Side-chain replacements in a minibinder against bacterial lumazine synthase

The site on bacterial 6,7-dimethyl-8-ribityllumazine synthase poses a problem of mixed chemistry. Aliphatic and aromatic side chains lie among glutamates, arginines and a histidine, so a binder has to cover nonpolar surface while leaving the charged and polar groups with partners or with access to water.

The target sequence is: MSGSGEPQIPAIDASGLRLGIVASTWHTEICEALLAGARKVAAQSGIDSPTVVRVLGAIELPVVAQELARSHEAVIALGVVIRGETPHFNYVCDAVTQGLTRVALDASTPVANGVLTTDTEEQALNRAGLATSVEDKGAQAAGAALTAALTLRDLRARS

The starting design, a helical minibinder of 64 residues, is: SDDWSEEDREFFAYLAESVRHMVKMGASEAFLEAFLRMLAEVGVEEEMLDELREVFEEAVREAQ

Nothing here has been measured: all structures and effects on binding are a model's predictions.

In the starting complex, the binder's first helix runs from the target loop bearing Pro87 and His88 to target Val55, Leu56 and Glu60. Its second helix lies across target Ile59 and Val63 and reaches Arg102. Each step makes replacements in the binder, working from the running best, which at first is the starting design.

Step 1, Asp3Gly/Glu17Leu, scores level with the starting design, which is retained. Binder position 3 lies in a loop and has no lasting contact with the target as either residue. In the first helix, Glu17 rests against target Leu56, whereas leucine only grazes Leu56 and Trp26. Binder Met38 picks up target Ala95, but these shifts bring no net predicted gain.

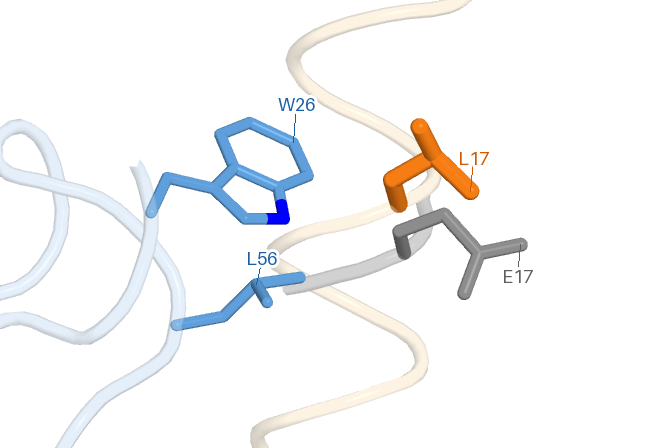
Glu17Leu is shown beside target Trp26 and Leu56, with the old side chain gray, the new one orange and target residues blue. Only one of the repeated predictions is pictured each time, with dashes for its possible hydrogen bonds; a bond that most other predictions lack is treated as absent in the text.

Step 2, Glu10Arg/Glu41Gln, also leaves predicted binding about the same and is set aside. Binder position 10 lies against target Pro87 with either charge, which suggests that the contact uses the carbon stem of the side chain. In the second helix, Gln41 trades a salt bridge to target Arg102 for a hydrogen bond to the same residue.

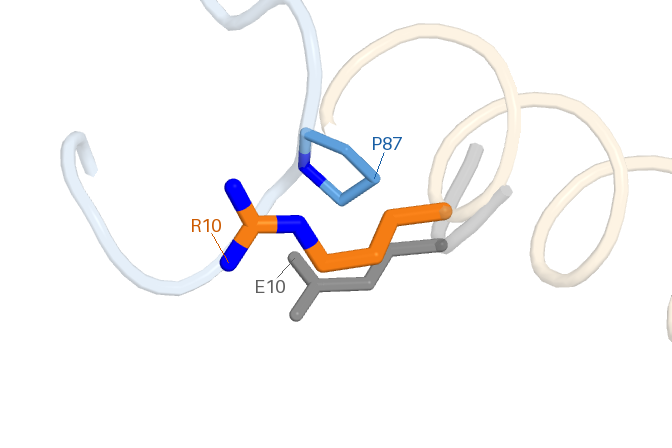
Glu10Arg is shown next to target Pro87.

Step 3, Phe31His/Glu41Asp, gives a large predicted gain and becomes the running best. In the binder's second helix, Phe31 contacts target Val63 and Val64. Histidine keeps the Val63 contact and adds a hydrogen bond to target Glu67, plausibly suiting a spot where nonpolar surface meets a carboxylate. The shorter Asp41 preserves the salt bridge to target Arg102. Binder Tyr14 and Met38 also gain target Val92 and Ala95, respectively, although binder Leu15 draws back from Ile59 and binder Arg37 comes near the like-charged Arg102. The new hydrogen bond is an attractive explanation, but neither replacement is tested alone.

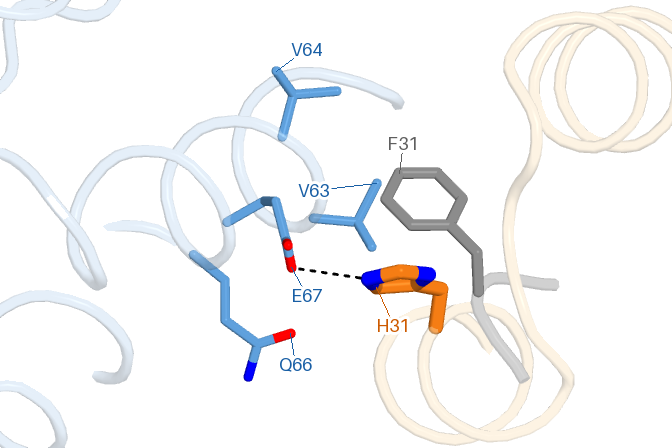
Phe31His is shown with target Val63, Val64, Gln66 and Glu67.

Step 4, Glu10Phe/Leu15Phe, is predicted to bind far worse. In the running best, Glu10 meets target Pro87 and Leu15 only brushes target Ile59. The variant cannot be placed reliably on the target, so its contacts are unknown. Two bulky rings on the first helix may disturb its seating or the binder's own packing.

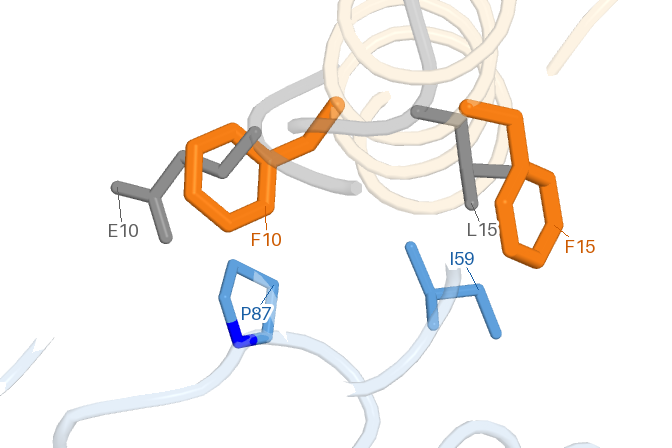
Glu10Phe and Leu15Phe are shown with target Ile59 and Pro87.

With Asp8Arg/Glu17Ala in step 5, the modelled interaction gets weaker. Asp8 hydrogen-bonds to target His88, which arginine hardly reaches, and alanine gives up most of the contact of Glu17 with target Leu56. Binder Glu7 also loses its hydrogen bond to the His88 backbone, and binder Phe11 loses target Pro87, suggesting a looser hold on that loop.

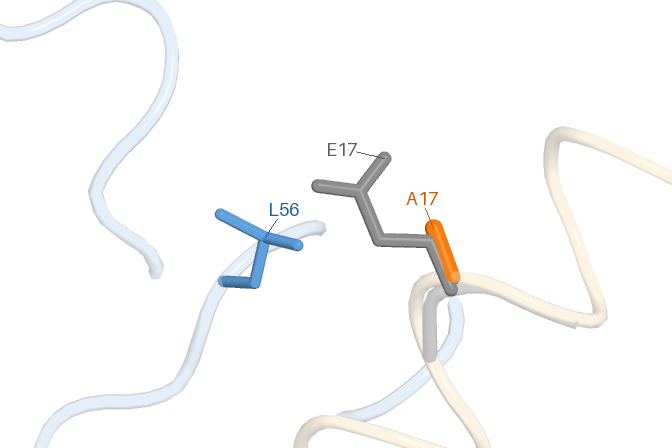
Glu17Ala is shown beside target Leu56.

Step 6, Ser18Thr/His21Trp, scores far below the running best. Ser18 and His21, both in the first helix, hydrogen-bond to target Glu60, and His21 also lies against target Val55 and Leu56. No dependable binding geometry emerges for the variant. A branched threonine and a large indole could crowd this polar cluster, though either might be responsible.

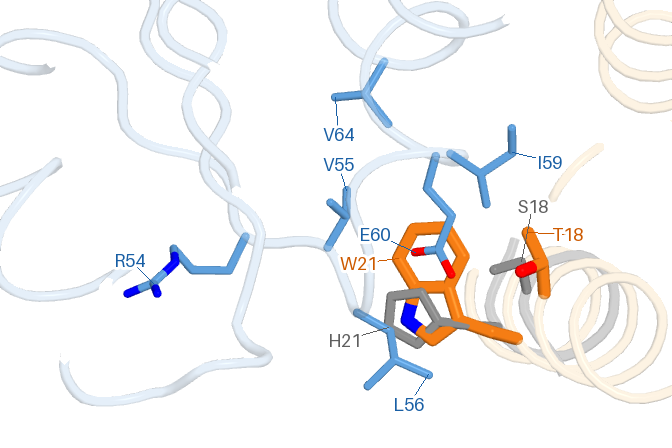
Ser18Thr and His21Trp are shown with target residues including Val55, Leu56, Ile59 and Glu60.

In step 7, His21Met/Phe35Met brings a large predicted loss. Met21 still touches target Leu56 and Glu60, but it loses Val55 and its side chain cannot donate a hydrogen bond to Glu60. In the second helix, Met35 contacts target Ile59 as phenylalanine does. The loss may reflect the missing polar partner, the exchange of a rigid ring for a flexible chain, or both.

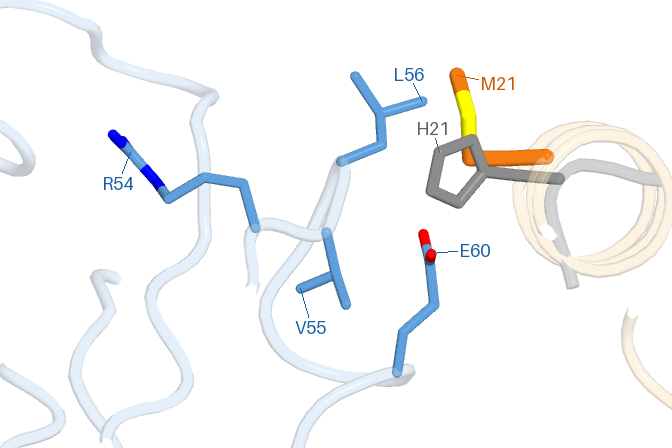
His21Met is shown with target Arg54, Val55, Leu56 and Glu60.

Step 8, Glu7Lys/Phe11Asp, is predicted to weaken binding greatly. Glu7 hydrogen-bonds to the backbone of target His88, while Phe11 sits among target Pro87, His88 and Tyr91. The model finds no convincing placement for the variant. Lysine cannot stand in as a hydrogen-bond acceptor, and aspartate puts a charge where a ring was sheltered, so both are plausible causes.

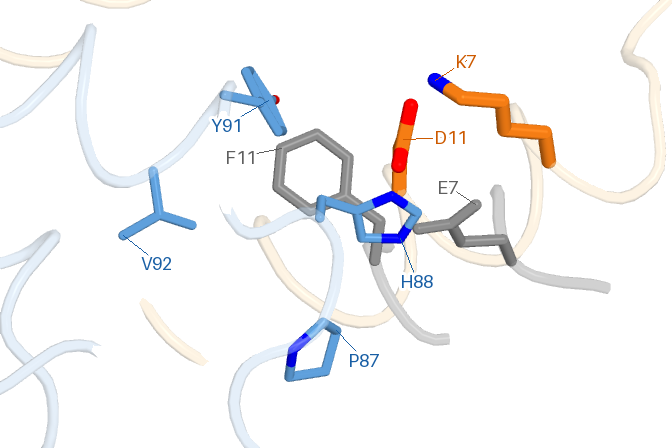
Glu7Lys and Phe11Asp are shown with target Pro87, His88, Tyr91 and Val92.

Step 9, Tyr14Ser/Leu39Asp, likewise scores far below the running best. Tyr14 spans target Ile59, Thr86, Pro87 and Val92, and serine holds none of them. Leu39 rests on target Ile59, which aspartate only skims. Binder Leu15 regains contact with Ile59, but this apparently cannot offset the removal of two large side chains and the arrival of a charge beside nonpolar surface.

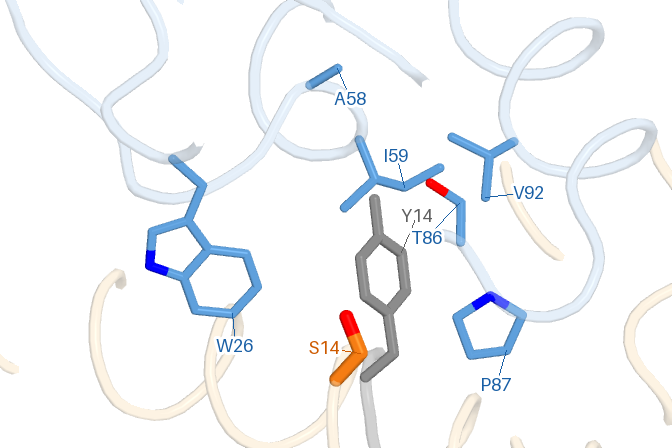
Tyr14Ser is shown with target residues including Ile59, Thr86, Pro87 and Val92.

Step 10, Glu17Leu/His21Asp, is predicted to bind better, and both replacements join those of step 3 in the running best. Position 17 shifts from target Leu56 to Trp26, a natural partner for leucine. Asp21 gives up target Val55 and the hydrogen bond to Glu60, and instead hydrogen-bonds to the backbone of target Leu56. It remains close to Glu60 despite their like charges. Because Glu17Leu brought no gain in step 1, the backbone bond is the likelier source, though the different backgrounds leave this uncertain.

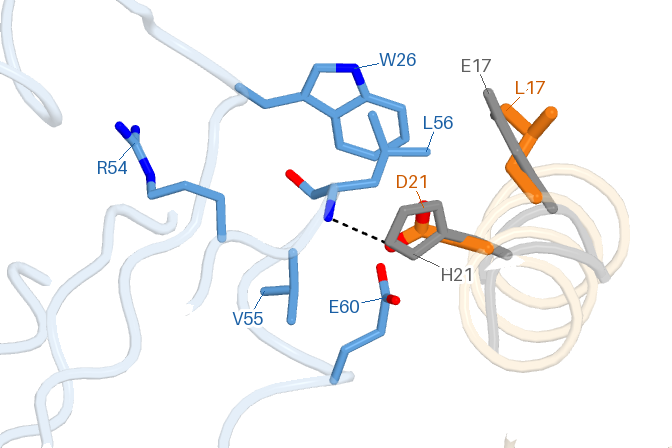
Glu17Leu and His21Asp are shown with target Trp26, Arg54, Val55, Leu56 and Glu60.

Asp21Thr/Phe35Leu, in step 11, makes the modelled interaction much weaker. Threonine loses the bond to the target Leu56 backbone, and Leu35 makes only glancing contact with target Ile59 and Val63. Binder Tyr14 and Leu17 both leave target Trp26, with Leu17 moving to Leu56. Both helices thus appear less well seated.

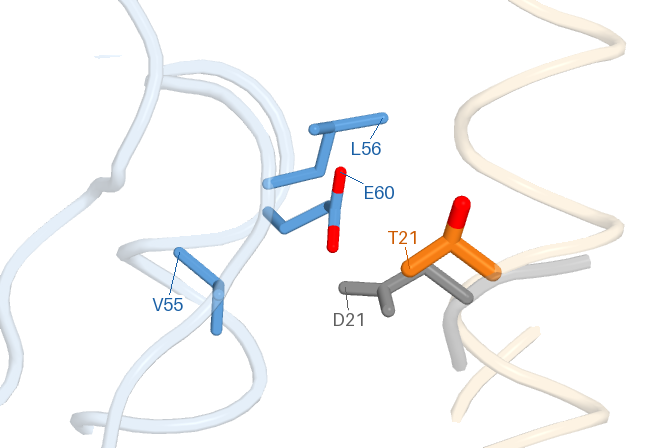
Asp21Thr is shown with target Val55, Leu56 and Glu60.

Step 12, Asp21Gly/Gly43Arg, produces a large predicted loss. Glycine keeps none of the contacts of Asp21 and may also destabilize the helix, and binder Leu17 loses target Trp26. In the binder's loop, Gly43 lightly touches target Tyr91, while arginine finds no lasting partner and offers no evident compensation.

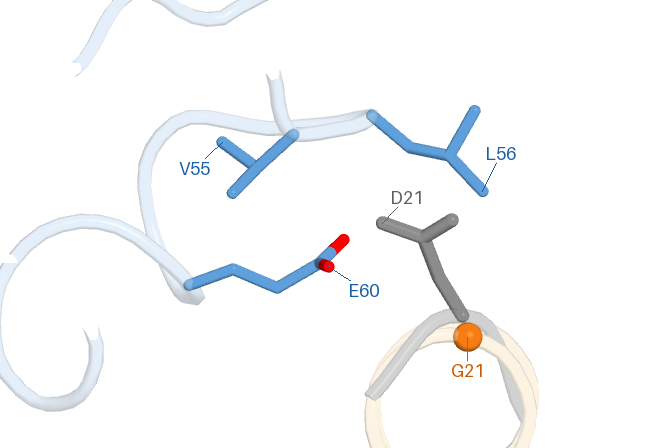
Asp21Gly is shown near target Val55, Leu56 and Glu60.

Step 13, Asp21His/Asp41His, is predicted to bind far worse. His21 recovers its earlier contacts, including the hydrogen bond to target Glu60, at the expense of the bond to the Leu56 backbone. His41 hydrogen-bonds to target Gln98 in place of the salt bridge to Arg102, and binder Met38 loses target Gly99. Unlike glutamine in step 2, histidine leaves Arg102 without a partner at this position, which may add to the cost.

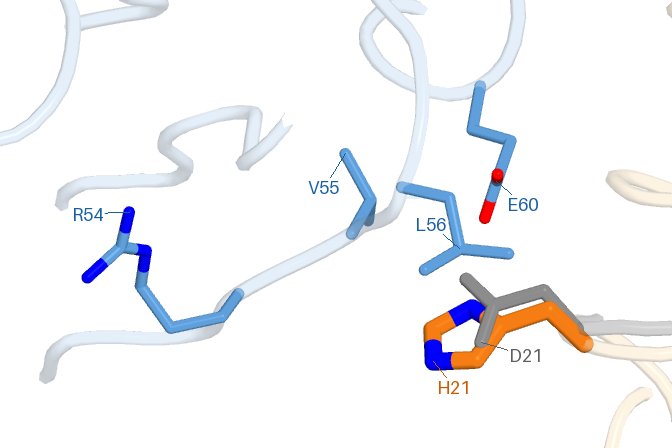
Asp21His is shown with target Arg54, Val55, Leu56 and Glu60.

In step 14, Leu17Glu/His31Phe restores two starting residues and scores far below the running best. Glu17 loses target Trp26 and scarcely reaches Leu56. Phe31 lies against target Val63 and Glu67 but cannot hydrogen-bond to the carboxylate, and binder Met22 loses Val63. Together with step 3, this supports a role for the histidine's polar contact without isolating it.

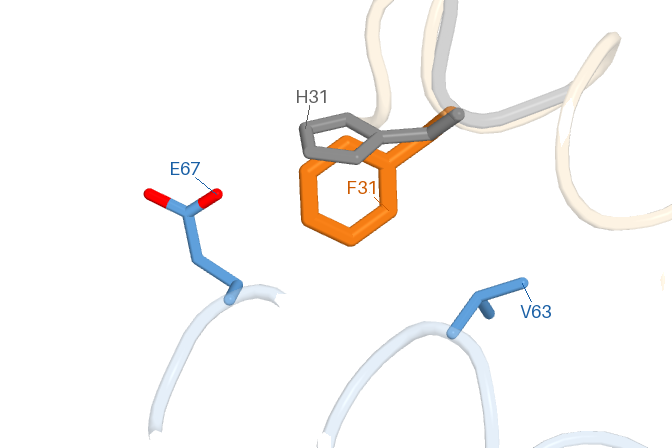
His31Phe is shown beside target Val63 and Glu67.

Step 15, Asp21His/His31Ile, is predicted to weaken binding. His21 again bonds to target Glu60 instead of the Leu56 backbone, and Ile31 touches target Val63 and Glu67 with no hydrogen bond. Binder Phe35 gains Val63, while binder Met22 loses it and Met25 loses target Val55. The loss is smaller than in step 13, which shares Asp21His, suggesting that Asp41His costs more than His31Ile in this background.

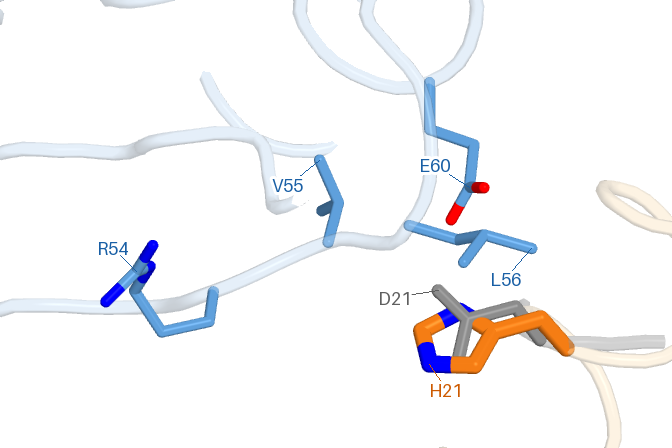
Asp21His is shown among target Arg54, Val55, Leu56 and Glu60.

With Asp21Asn/Leu39Arg in step 16, the modelled interaction gets much weaker. Asp21 bonds to the target Leu56 backbone and Leu39 covers target Ile59, but the variant's position is too uncertain to show what replaces these contacts. A long, charged arginine beside Ile59 is the more drastic change, so the result says little about asparagine alone.

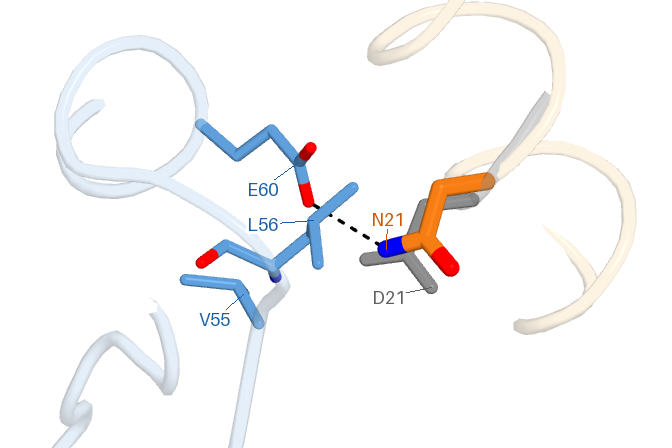
Asp21Asn is shown with target Val55, Leu56 and Glu60.

Step 17, Leu17Ile/Arg37Gln, leaves predicted binding essentially unchanged, and the running best stands. Isoleucine loses target Trp26 and only brushes Leu56. Gln37 removes a marginal approach of binder Arg37 to the like-charged target Arg102. Either the Trp26 contact of position 17 matters little, or the two replacements offset each other.

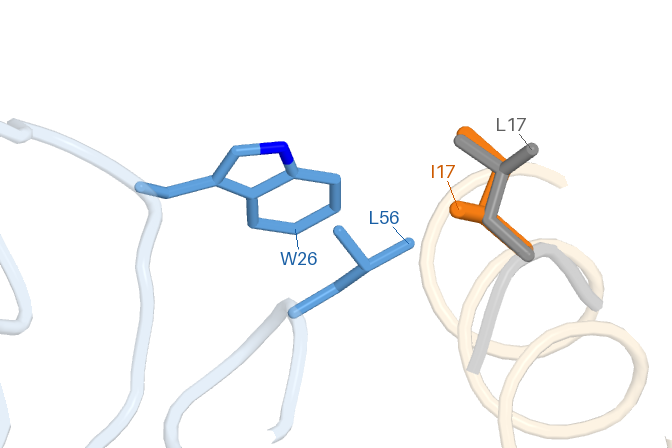
Leu17Ile is shown beside target Trp26 and Leu56.

The best design overall is that of step 10, which carries Glu17Leu/His21Asp/Phe31His/Glu41Asp. It is predicted to bind far better than the starting design, and its interface is modelled with confidence.

Its sequence is: SDDWSEEDREFFAYLALSVRDMVKMGASEAHLEAFLRMLADVGVEEEMLDELREVFEEAVREAQ

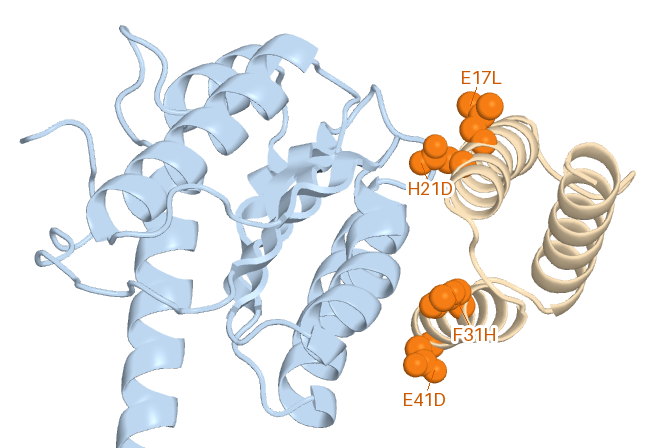
The final complex is shown with the target pale blue, the binder pale orange and the side chains that differ from the start as orange spheres.

The predictions favor a nonpolar center with well-placed polar partners around it, although the paired replacements make each position's role an inference. The center uses aromatic binder residues: Phe11 against target Pro87, His88 and Tyr91, and Tyr14 across target Trp26, Ile59, Thr86, Pro87 and Val92. Binder Phe35, Met38 and Leu39 complete the cover over Ile59. Around them, the favored binder has aspartate at 21 for the target Leu56 backbone, histidine at 31 for target Val63 and Glu67, and aspartate at 41 for target Arg102, where a neutral hydrogen-bond acceptor may also serve. It retains Glu7 and Asp8 for target His88 and a small hydroxyl side chain at 18 for target Glu60.

Binder positions 3, 10, 17 and 37 appear to tolerate some variation. The predictions disfavor designs that put charges or smaller side chains in the nonpolar center, add bulky rings at binder positions 10 and 15 together, crowd positions 18 and 21, or give up the hydrogen bonds and salt bridge that border the center.